The target is the ribonuclease VapC, or possibly one domain of it. VapC proteins are the RNA-cutting toxins of microbial toxin-antitoxin systems.

Target sequence: MTVYILDTGAIISRNINLISGNICIPVSVMGEIRKGKLKRNMDEISEYISVIDPSHNFKKLVRKAAEETGDIRVLSETDIDVISAALEISGIIVSDDYAIQNVAGKMGIKYIGVEKETIKKQMEWQFRCTGCRKIYSKFVPVCEICGHAVKRFPK

The site is a mostly helical surface where nonpolar side chains lie beside charged ones. A 67-residue minibinder meets it with its second and third helices.

Starting design: QQKFSLDSLKEQFKEGNLSATEALQLLNQFFQQFQKQNKGSLDEEEEDKMFDAFYEAFQQYIEKQQQ

Backbone model:
Amino acid sequence: MTVYILDTGAIISRNINLISGNICIPVSVMGEIRKGKLKRNMDEISEYISVIDPSHNFKKLVRKAAEETGDIRVLSETDIDVISAALEISGIIVSDDYAIQNVAGKMGIKYIGVEKETIKKQMEWQFRCTGCRKIYSKFVPVCEICGHAVKRFPK
Amino acid sequence: QQKFSLDSLKEQFKEGNLSATEALQLLNQFFQQFQKQNKGSLDEEEEDKMFDAFYEAFQQYIEKQQQ
Repeated sequence: MTVYILDTGAIISRNINLISGNICIPVSVMGEIRKGKLKRNMDEISEYISVIDPSHNFKKLVRKAAEETGDIRVLSETDIDVISAALEISGIIVSDDYAIQNVAGKMGIKYIGVEKETIKKQMEWQFRCTGCRKIYSKFVPVCEICGHAVKRFPK
Repeated sequence: QQKFSLDSLKEQFKEGNLSATEALQLLNQFFQQFQKQNKGSLDEEEEDKMFDAFYEAFQQYIEKQQQ
């Protein structure tokens, strides 16, 4: 039985009806939806949606993977929860967020896009000093040469 | 009954039948039991070092699977 883990963008998408299977969302995603004045629609579909609060250790694992891909700085806590939930229950992530997809791919978690056209290839990142533009193979927070921040950039 | 230590996790990884997701789920099971076995014996820094060691074992396992 397939379980799909949706981020906020996916759950509010008009394409949610294309998902054939069980739908699960983190508690944090549910909280975002309720604040966004979508309560009436959620009440109509809430009996078909399960909610999960991902465990702390799974979140730690996701953060480590996100550090390795260079996505840790661009993922919200809600995004971490989506990936963590999928890891915990072997779910398939539904999201168009490249950072979520990139971390999920690193961890072997399956994902699909909300739109019919999905990006299946993991994006390649490089880490570049914002001051002297030195390229690093691994993330470092502060450039060893000039002391400016090092940030992630797509190749 | 399995020991819930870093060495016992590494032994489970030697069987080589786990996807990355399955290996991470197993890691979590072993680390949770490790935490219970050592409740009150490790401070937060020591526990974080052990968590990092468990994660390193997973990284080594995945590197071998890619060959």

On the target, Phe58, Leu61, Leu87 and Met107 offer nonpolar surface, while Asn57, Lys60, Lys64 and Glu68 offer polar partners. All structures and outcomes here are computed, and none has been confirmed by experiment. Each round edits the binder and is compared with the working design, the best one so far.

## Round 1: position 21

What happens when Thr21 in helix 2 changes to Val?

Prediction: The modelled interface improves, and Val21 enters the working design. Threonine packs against target Leu87 and hydrogen bonds to the backbone of Met107 and Gly108. Valine gives up those bonds but touches both Leu87 and Ile109, while binder Gln25 gains a backbone hydrogen bond to target Glu88. A compact nonpolar group seems to suit this spot better than a hydroxyl.

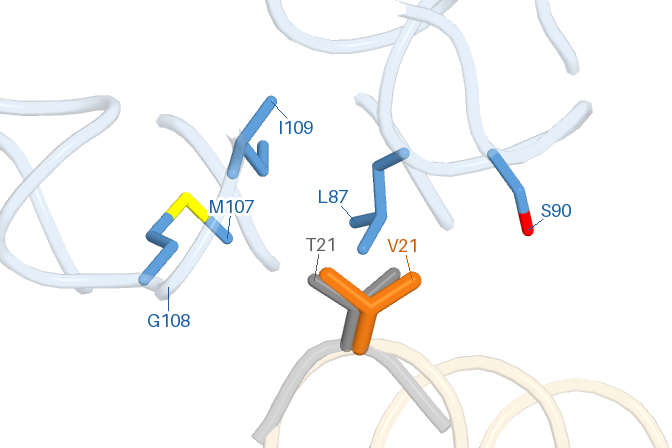
Thr21 to Val near target Leu87 and Ile109, with the old side chain gray, the new one orange and target residues blue. Throughout, dashed lines are the polar contacts of just the one model drawn; the text follows the consensus of the predictions, so the two can differ.

## Round 2: positions 28 and 51

What comes of Asn28 to Gln in helix 2 with Phe51 to Ala in helix 3?

Prediction: The pair is severely damaging, leaving no reliable placement for the binder. Asn28 ordinarily rests on target Phe58, and Phe51 lies across Asn57, Lys60, Leu61 and Lys64. Removing that broad ring is a plausible cause, but the longer glutamine may also contribute.

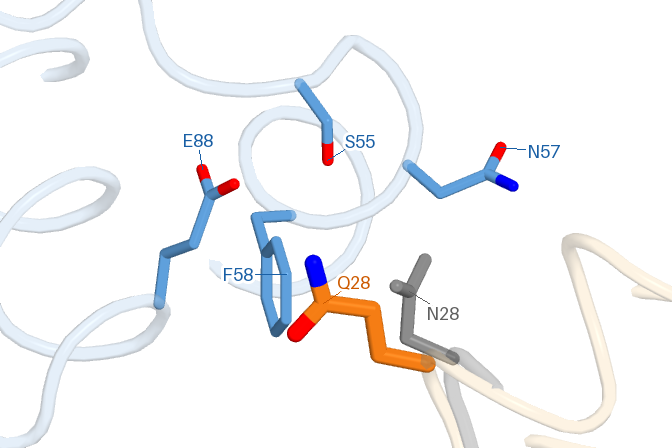
Asn28 to Gln, laid onto the earlier pose beside target Asn57 and Phe58.

## Round 3: positions 24 and 55

How does the binder fare with Leu24 to Ile and Tyr55 to Arg?

Prediction: Computed binding goes down sharply. In helix 2, Leu24 packs on target Leu61 and Leu87, whereas isoleucine only grazes Leu87 and Ser90. In helix 3, Tyr55 covers Leu61, Lys64 and Glu68 and hydrogen bonds to Glu68, whereas arginine merely brushes Ala65, despite a charge that could suit Glu68. The binder shifts, and its Val21 and Gln25 lose their packing. Either edit could be responsible.

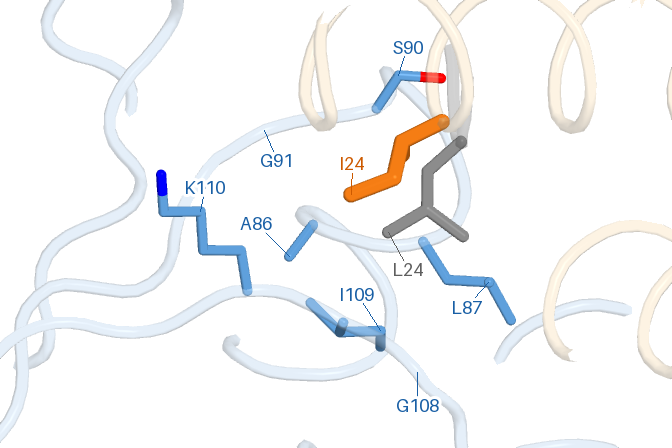
Leu24 to Ile near target Leu87 and Ser90, with the old binder laid onto the new pose.

## Round 4: position 28

What does Asn28 to Thr do by itself?

Prediction: The modelled interface deteriorates drastically, and no convincing pose remains. Asparagine's flat amide can lie against the ring of target Phe58. Threonine is also small and polar, but branches close to the backbone, so shape may matter here.

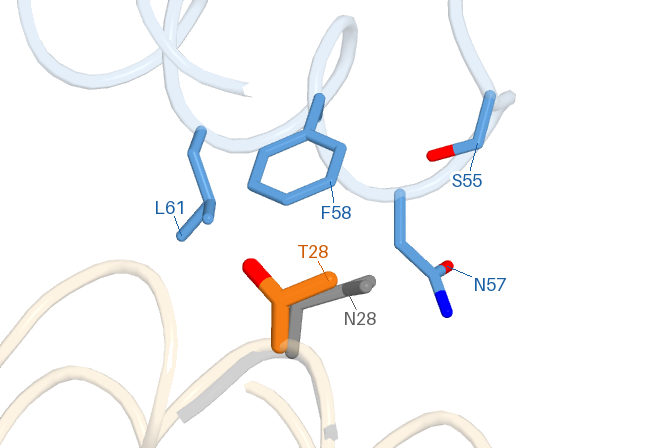
Asn28 to Thr, laid onto the earlier pose near target Asn57, Phe58 and Leu61.

## Round 5: position 59

What follows from Gln59 to Lys in helix 3?

Prediction: The edit is tolerated, with about the same result, and the working design keeps glutamine. A hydrogen bond to target Glu68 becomes a salt bridge with some packing, and binder Asn28 gains a hydrogen bond to target Asn57. Competition from water may limit what the new charge pair adds.

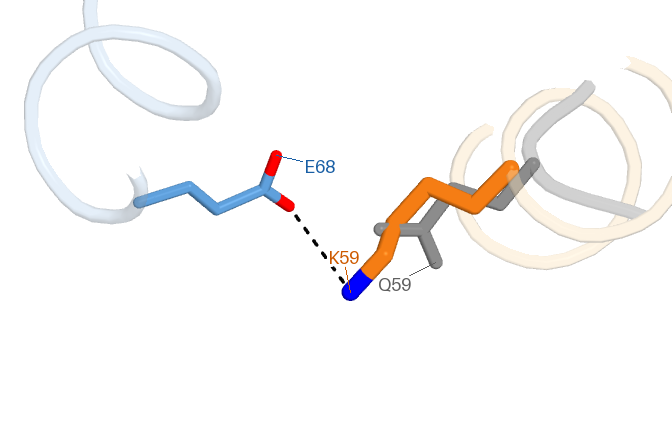
Gln59 to Lys beside target Glu68.

## Round 6: positions 20 and 21

How do Ala20 to Pro and Val21 to Lys play out in helix 2?

Prediction: Together they are highly damaging, and the binder's position becomes uncertain. Ala20 only skims target Met107 and Gly108, while Val21 sits against Leu87 and Ile109. Lysine would bring a charge to that nonpolar patch, and proline restricts the backbone, so both are suspects.

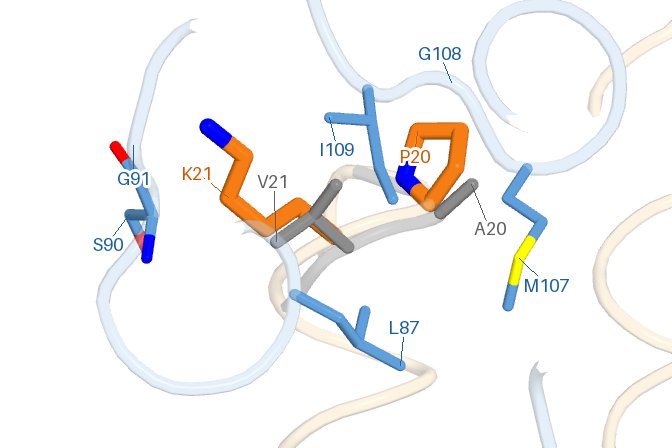
Ala20 to Pro and Val21 to Lys, laid onto the earlier pose near target Leu87, Met107 and Ile109.

## Round 7: positions 25 and 51

What is the effect of Gln25 to Phe with Phe51 to Met?

Prediction: Computed binding goes down steeply, with no trustworthy pose. Gln25 in helix 2 packs on target Phe58 and hydrogen bonds to Ser90 and the backbone of Leu87 and Glu88. Phenylalanine cannot supply those bonds, and methionine lacks the flat face that Phe51 presents to target Leu61. The two effects cannot be separated.

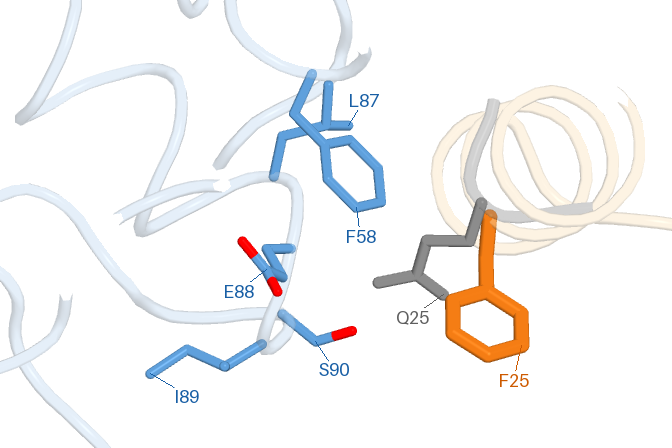
Gln25 to Phe, laid onto the earlier pose near target Phe58, Leu87, Glu88 and Ser90.

## Round 8: position 48

What if Asp48 in helix 3 changes to Ser?

Prediction: This single edit is very damaging, and the binder finds no dependable placement. Aspartate forms a salt bridge with target Lys60, which short, neutral serine cannot replace. That charge pair probably helps anchor helix 3.

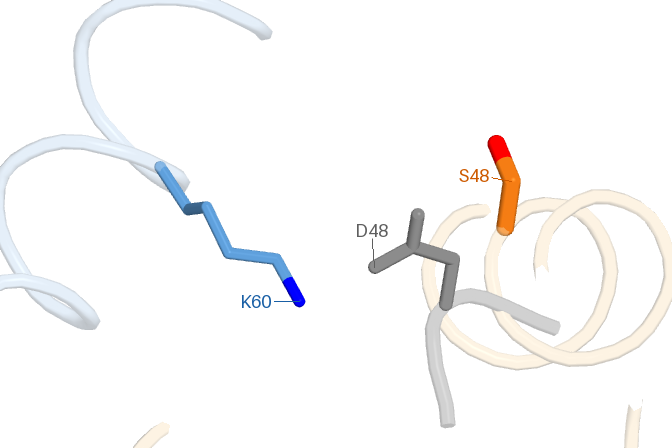
Asp48 to Ser beside target Lys60.

## Round 9: positions 48 and 51

Where do Asp48 to Glu and Phe51 to Trp lead?

Prediction: The modelled interface deteriorates greatly. Glutamate preserves the salt bridge to target Lys60, and tryptophan still touches Asn57, Lys60 and Leu61, but it misses Lys64. Binder Leu27, Gln35 and Tyr55 lose contacts with target Leu61, Asn57 and Glu68 respectively, although binder Asn28 gains a hydrogen bond to Asn57. The larger ring may disturb the fit, but so may the longer acid.

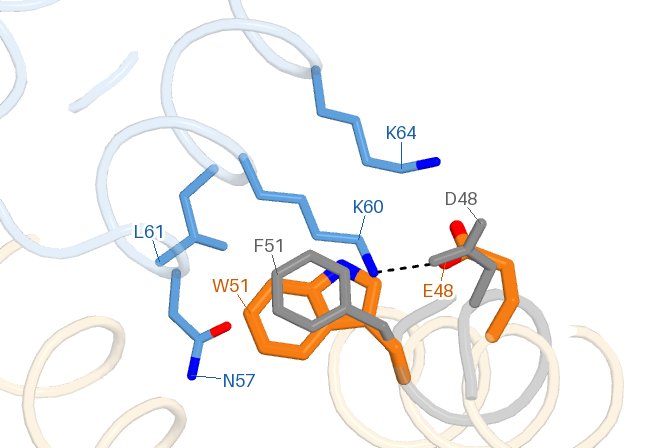
Asp48 to Glu and Phe51 to Trp near target Asn57, Lys60, Leu61 and Lys64.

## Round 10: positions 21 and 48

What results from Val21 to Tyr with Asp48 to Tyr?

Prediction: Computed binding goes far down, and the binder adopts a different pose. Tyr21 hardly reaches target Ser90 and loses valine's packing on Leu87 and Ile109. Tyr48 lies against Asn57, Lys60 and Leu61 but forms no salt bridge. Bulk at one position, lost charge at the other, or both could explain the move.

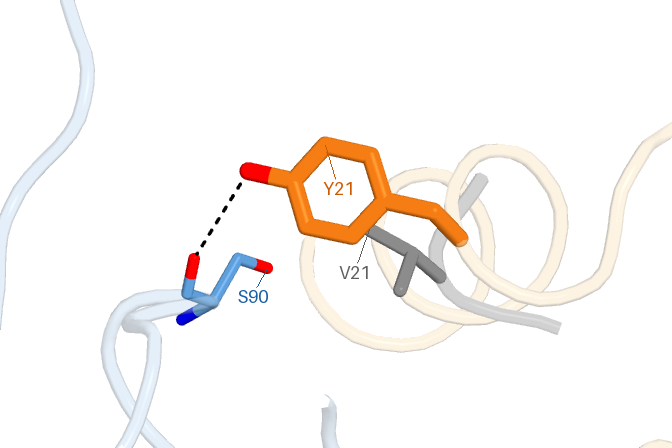
Val21 to Tyr near target Ser90, with the old binder laid onto the new pose.

## Round 11: positions 32 and 51

How does Gln32 to Asn in helix 2 fare alongside Phe51 to Trp?

Prediction: The combination is strongly damaging and yields no credible pose. Gln32 has only a glancing contact with target Asn57, whereas Phe51 packs broadly around Leu61. Tryptophan has now appeared in two much poorer variants, which suggests it is too large, though neither tests it alone.

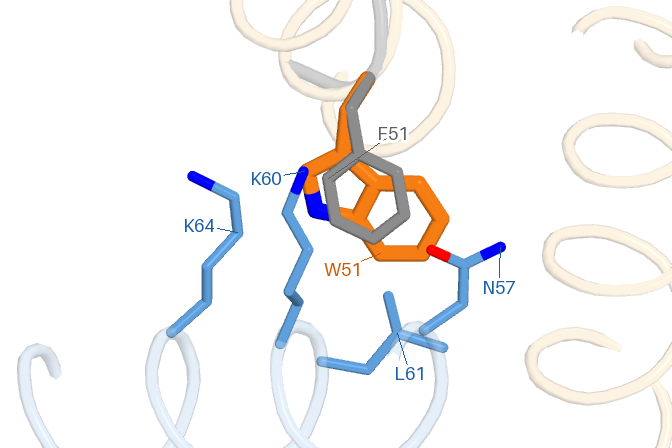
Phe51 to Trp, laid onto the earlier pose near target Asn57, Lys60, Leu61 and Lys64.

## Round 12: positions 20 and 58

What happens with Ala20 to Arg and the binder's Phe58 to Tyr?

Prediction: The pair is advantageous, and both edits join the working design. Where alanine only skims target Met107 and Gly108, arginine packs against them and hydrogen bonds to the backbone of Gly105 and Lys106. Such carbonyls at a helix end are natural partners for its positive tip. Position 58, in helix 3, has no lasting target contact with either ring. Arginine is the likelier contributor, but an indirect effect of tyrosine remains possible.

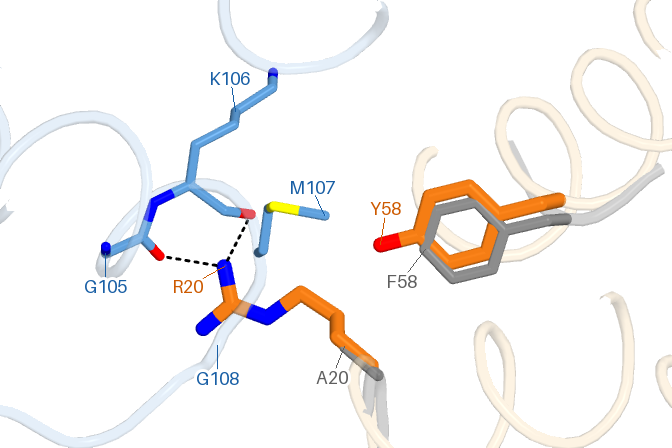
The Ala20 to Arg and Phe58 to Tyr variant, with target Gly105, Lys106, Met107 and Gly108.

## Round 13: positions 30 and 54

What comes of Phe30 to Val in helix 2 and Phe54 to Leu in helix 3?

Prediction: The edits are tolerated, with little overall change, and are not carried forward. Neither position steadily touches the target before or after. Binder Asn28 gains a hydrogen bond to target Asn57, while Phe51 loses its packing there. Smaller nonpolar side chains apparently suffice at these positions.

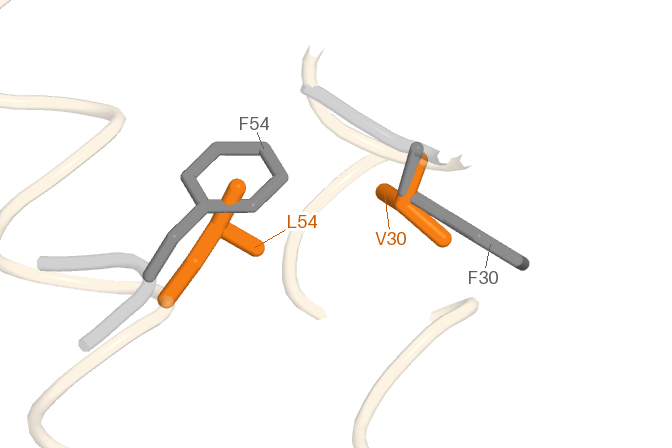
Phe30 to Val and Phe54 to Leu, with no target residue close enough to draw.

## Round 14: position 13

What does Phe13 to Tyr do in helix 1?

Prediction: Computed binding goes down heavily. Neither ring makes steady contact with the target, so direct contacts do not explain it. Elsewhere, binder Arg20 loses its bond to target Gly105, Leu24 leaves Met107, and Leu27 leaves Leu61. Binder Glu63 approaches the like-charged target Glu68, though Asn28 gains a hydrogen bond to Asn57. The added hydroxyl may unsettle the packing of the binder's own helices.

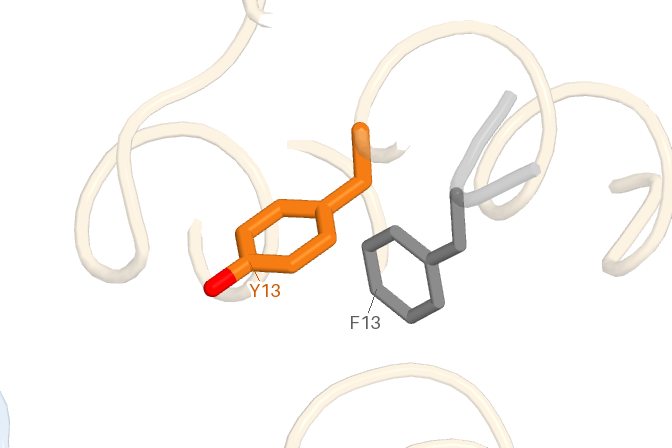
Phe13 to Tyr, with the old binder laid onto the new pose and no target residue close enough to draw.

## Round 15: position 28

How does the design respond to Asn28 to Leu?

Prediction: The modelled interface deteriorates, clearly but less severely than with threonine. Leucine extends asparagine's contact with target Phe58 to Asn57 and Leu61, yet binder Gln25 loses Phe58 and Phe51 loses Asn57. Leucine branches at the same carbon as asparagine, which may soften the loss, but its bulkier tip perhaps displaces its neighbours.

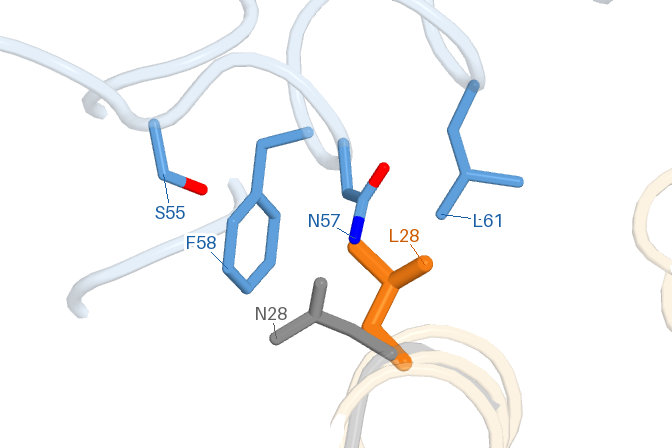
Asn28 to Leu near target Asn57, Phe58 and Leu61.

## Round 16: positions 51 and 52

What follows from Phe51 to Tyr with Asp52 to Asn in helix 3?

Prediction: The pair is badly damaging. Tyrosine keeps the packing on target Lys60, Leu61 and Lys64, and trades packing on Asn57 for a hydrogen bond to its backbone. Asparagine reduces the salt bridge with Lys64 to a hydrogen bond. Binder Asn28 gains contacts with target Asn57 and Leu61, but these apparently cannot offset the lost charge, the added hydroxyl, or both.

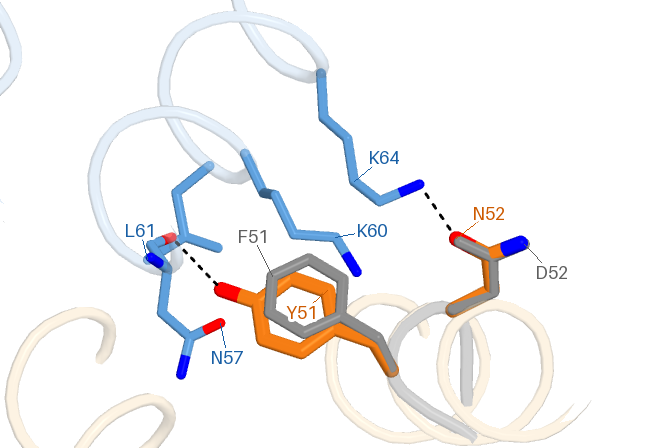
Phe51 to Tyr and Asp52 to Asn near target Asn57, Lys60, Leu61 and Lys64.

## What the target wants

The best design comes from round 12 and carries Ala20 to Arg, Thr21 to Val and Phe58 to Tyr. Its interface is predicted with confidence and improves on the start.

Final design: QQKFSLDSLKEQFKEGNLSRVEALQLLNQFFQQFQKQNKGSLDEEEEDKMFDAFYEAYQQYIEKQQQ

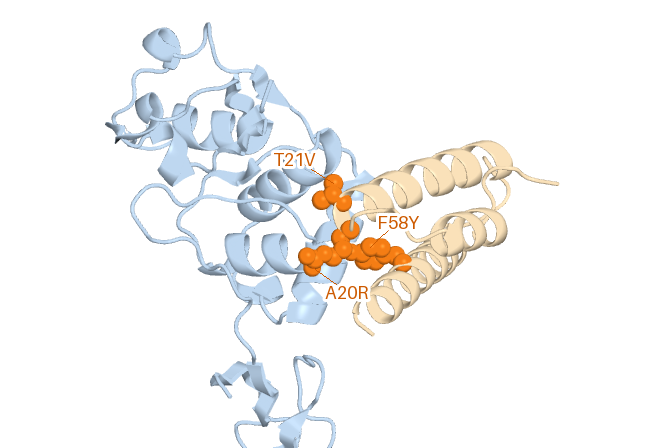
The whole final complex, with the target pale blue, the binder pale orange and side chains that differ from the start as orange spheres.

On helix 2, the predictions favor a small nonpolar side chain at position 21 for target Leu87 and Ile109, and probably arginine at 20 for the backbone of Gly105 and Lys106. Binder Leu24 and Leu27 cover target Leu61, while the amides of Gln25 and Asn28 flank target Phe58.

On helix 3, they favor an acid at position 48 for target Lys60 and probably another at 52 for Lys64. Binder Phe51 and Tyr55 supply flat rings over target Leu61 and Lys64, although both are edited only in pairs. Position 59 accepts glutamine or lysine opposite target Glu68.

The clearest edits to avoid, by these predictions, are removing the charge at 48, replacing Asn28 with threonine or leucine, and adding a hydroxyl to Phe13. New contacts appear to help only when the existing fit survives.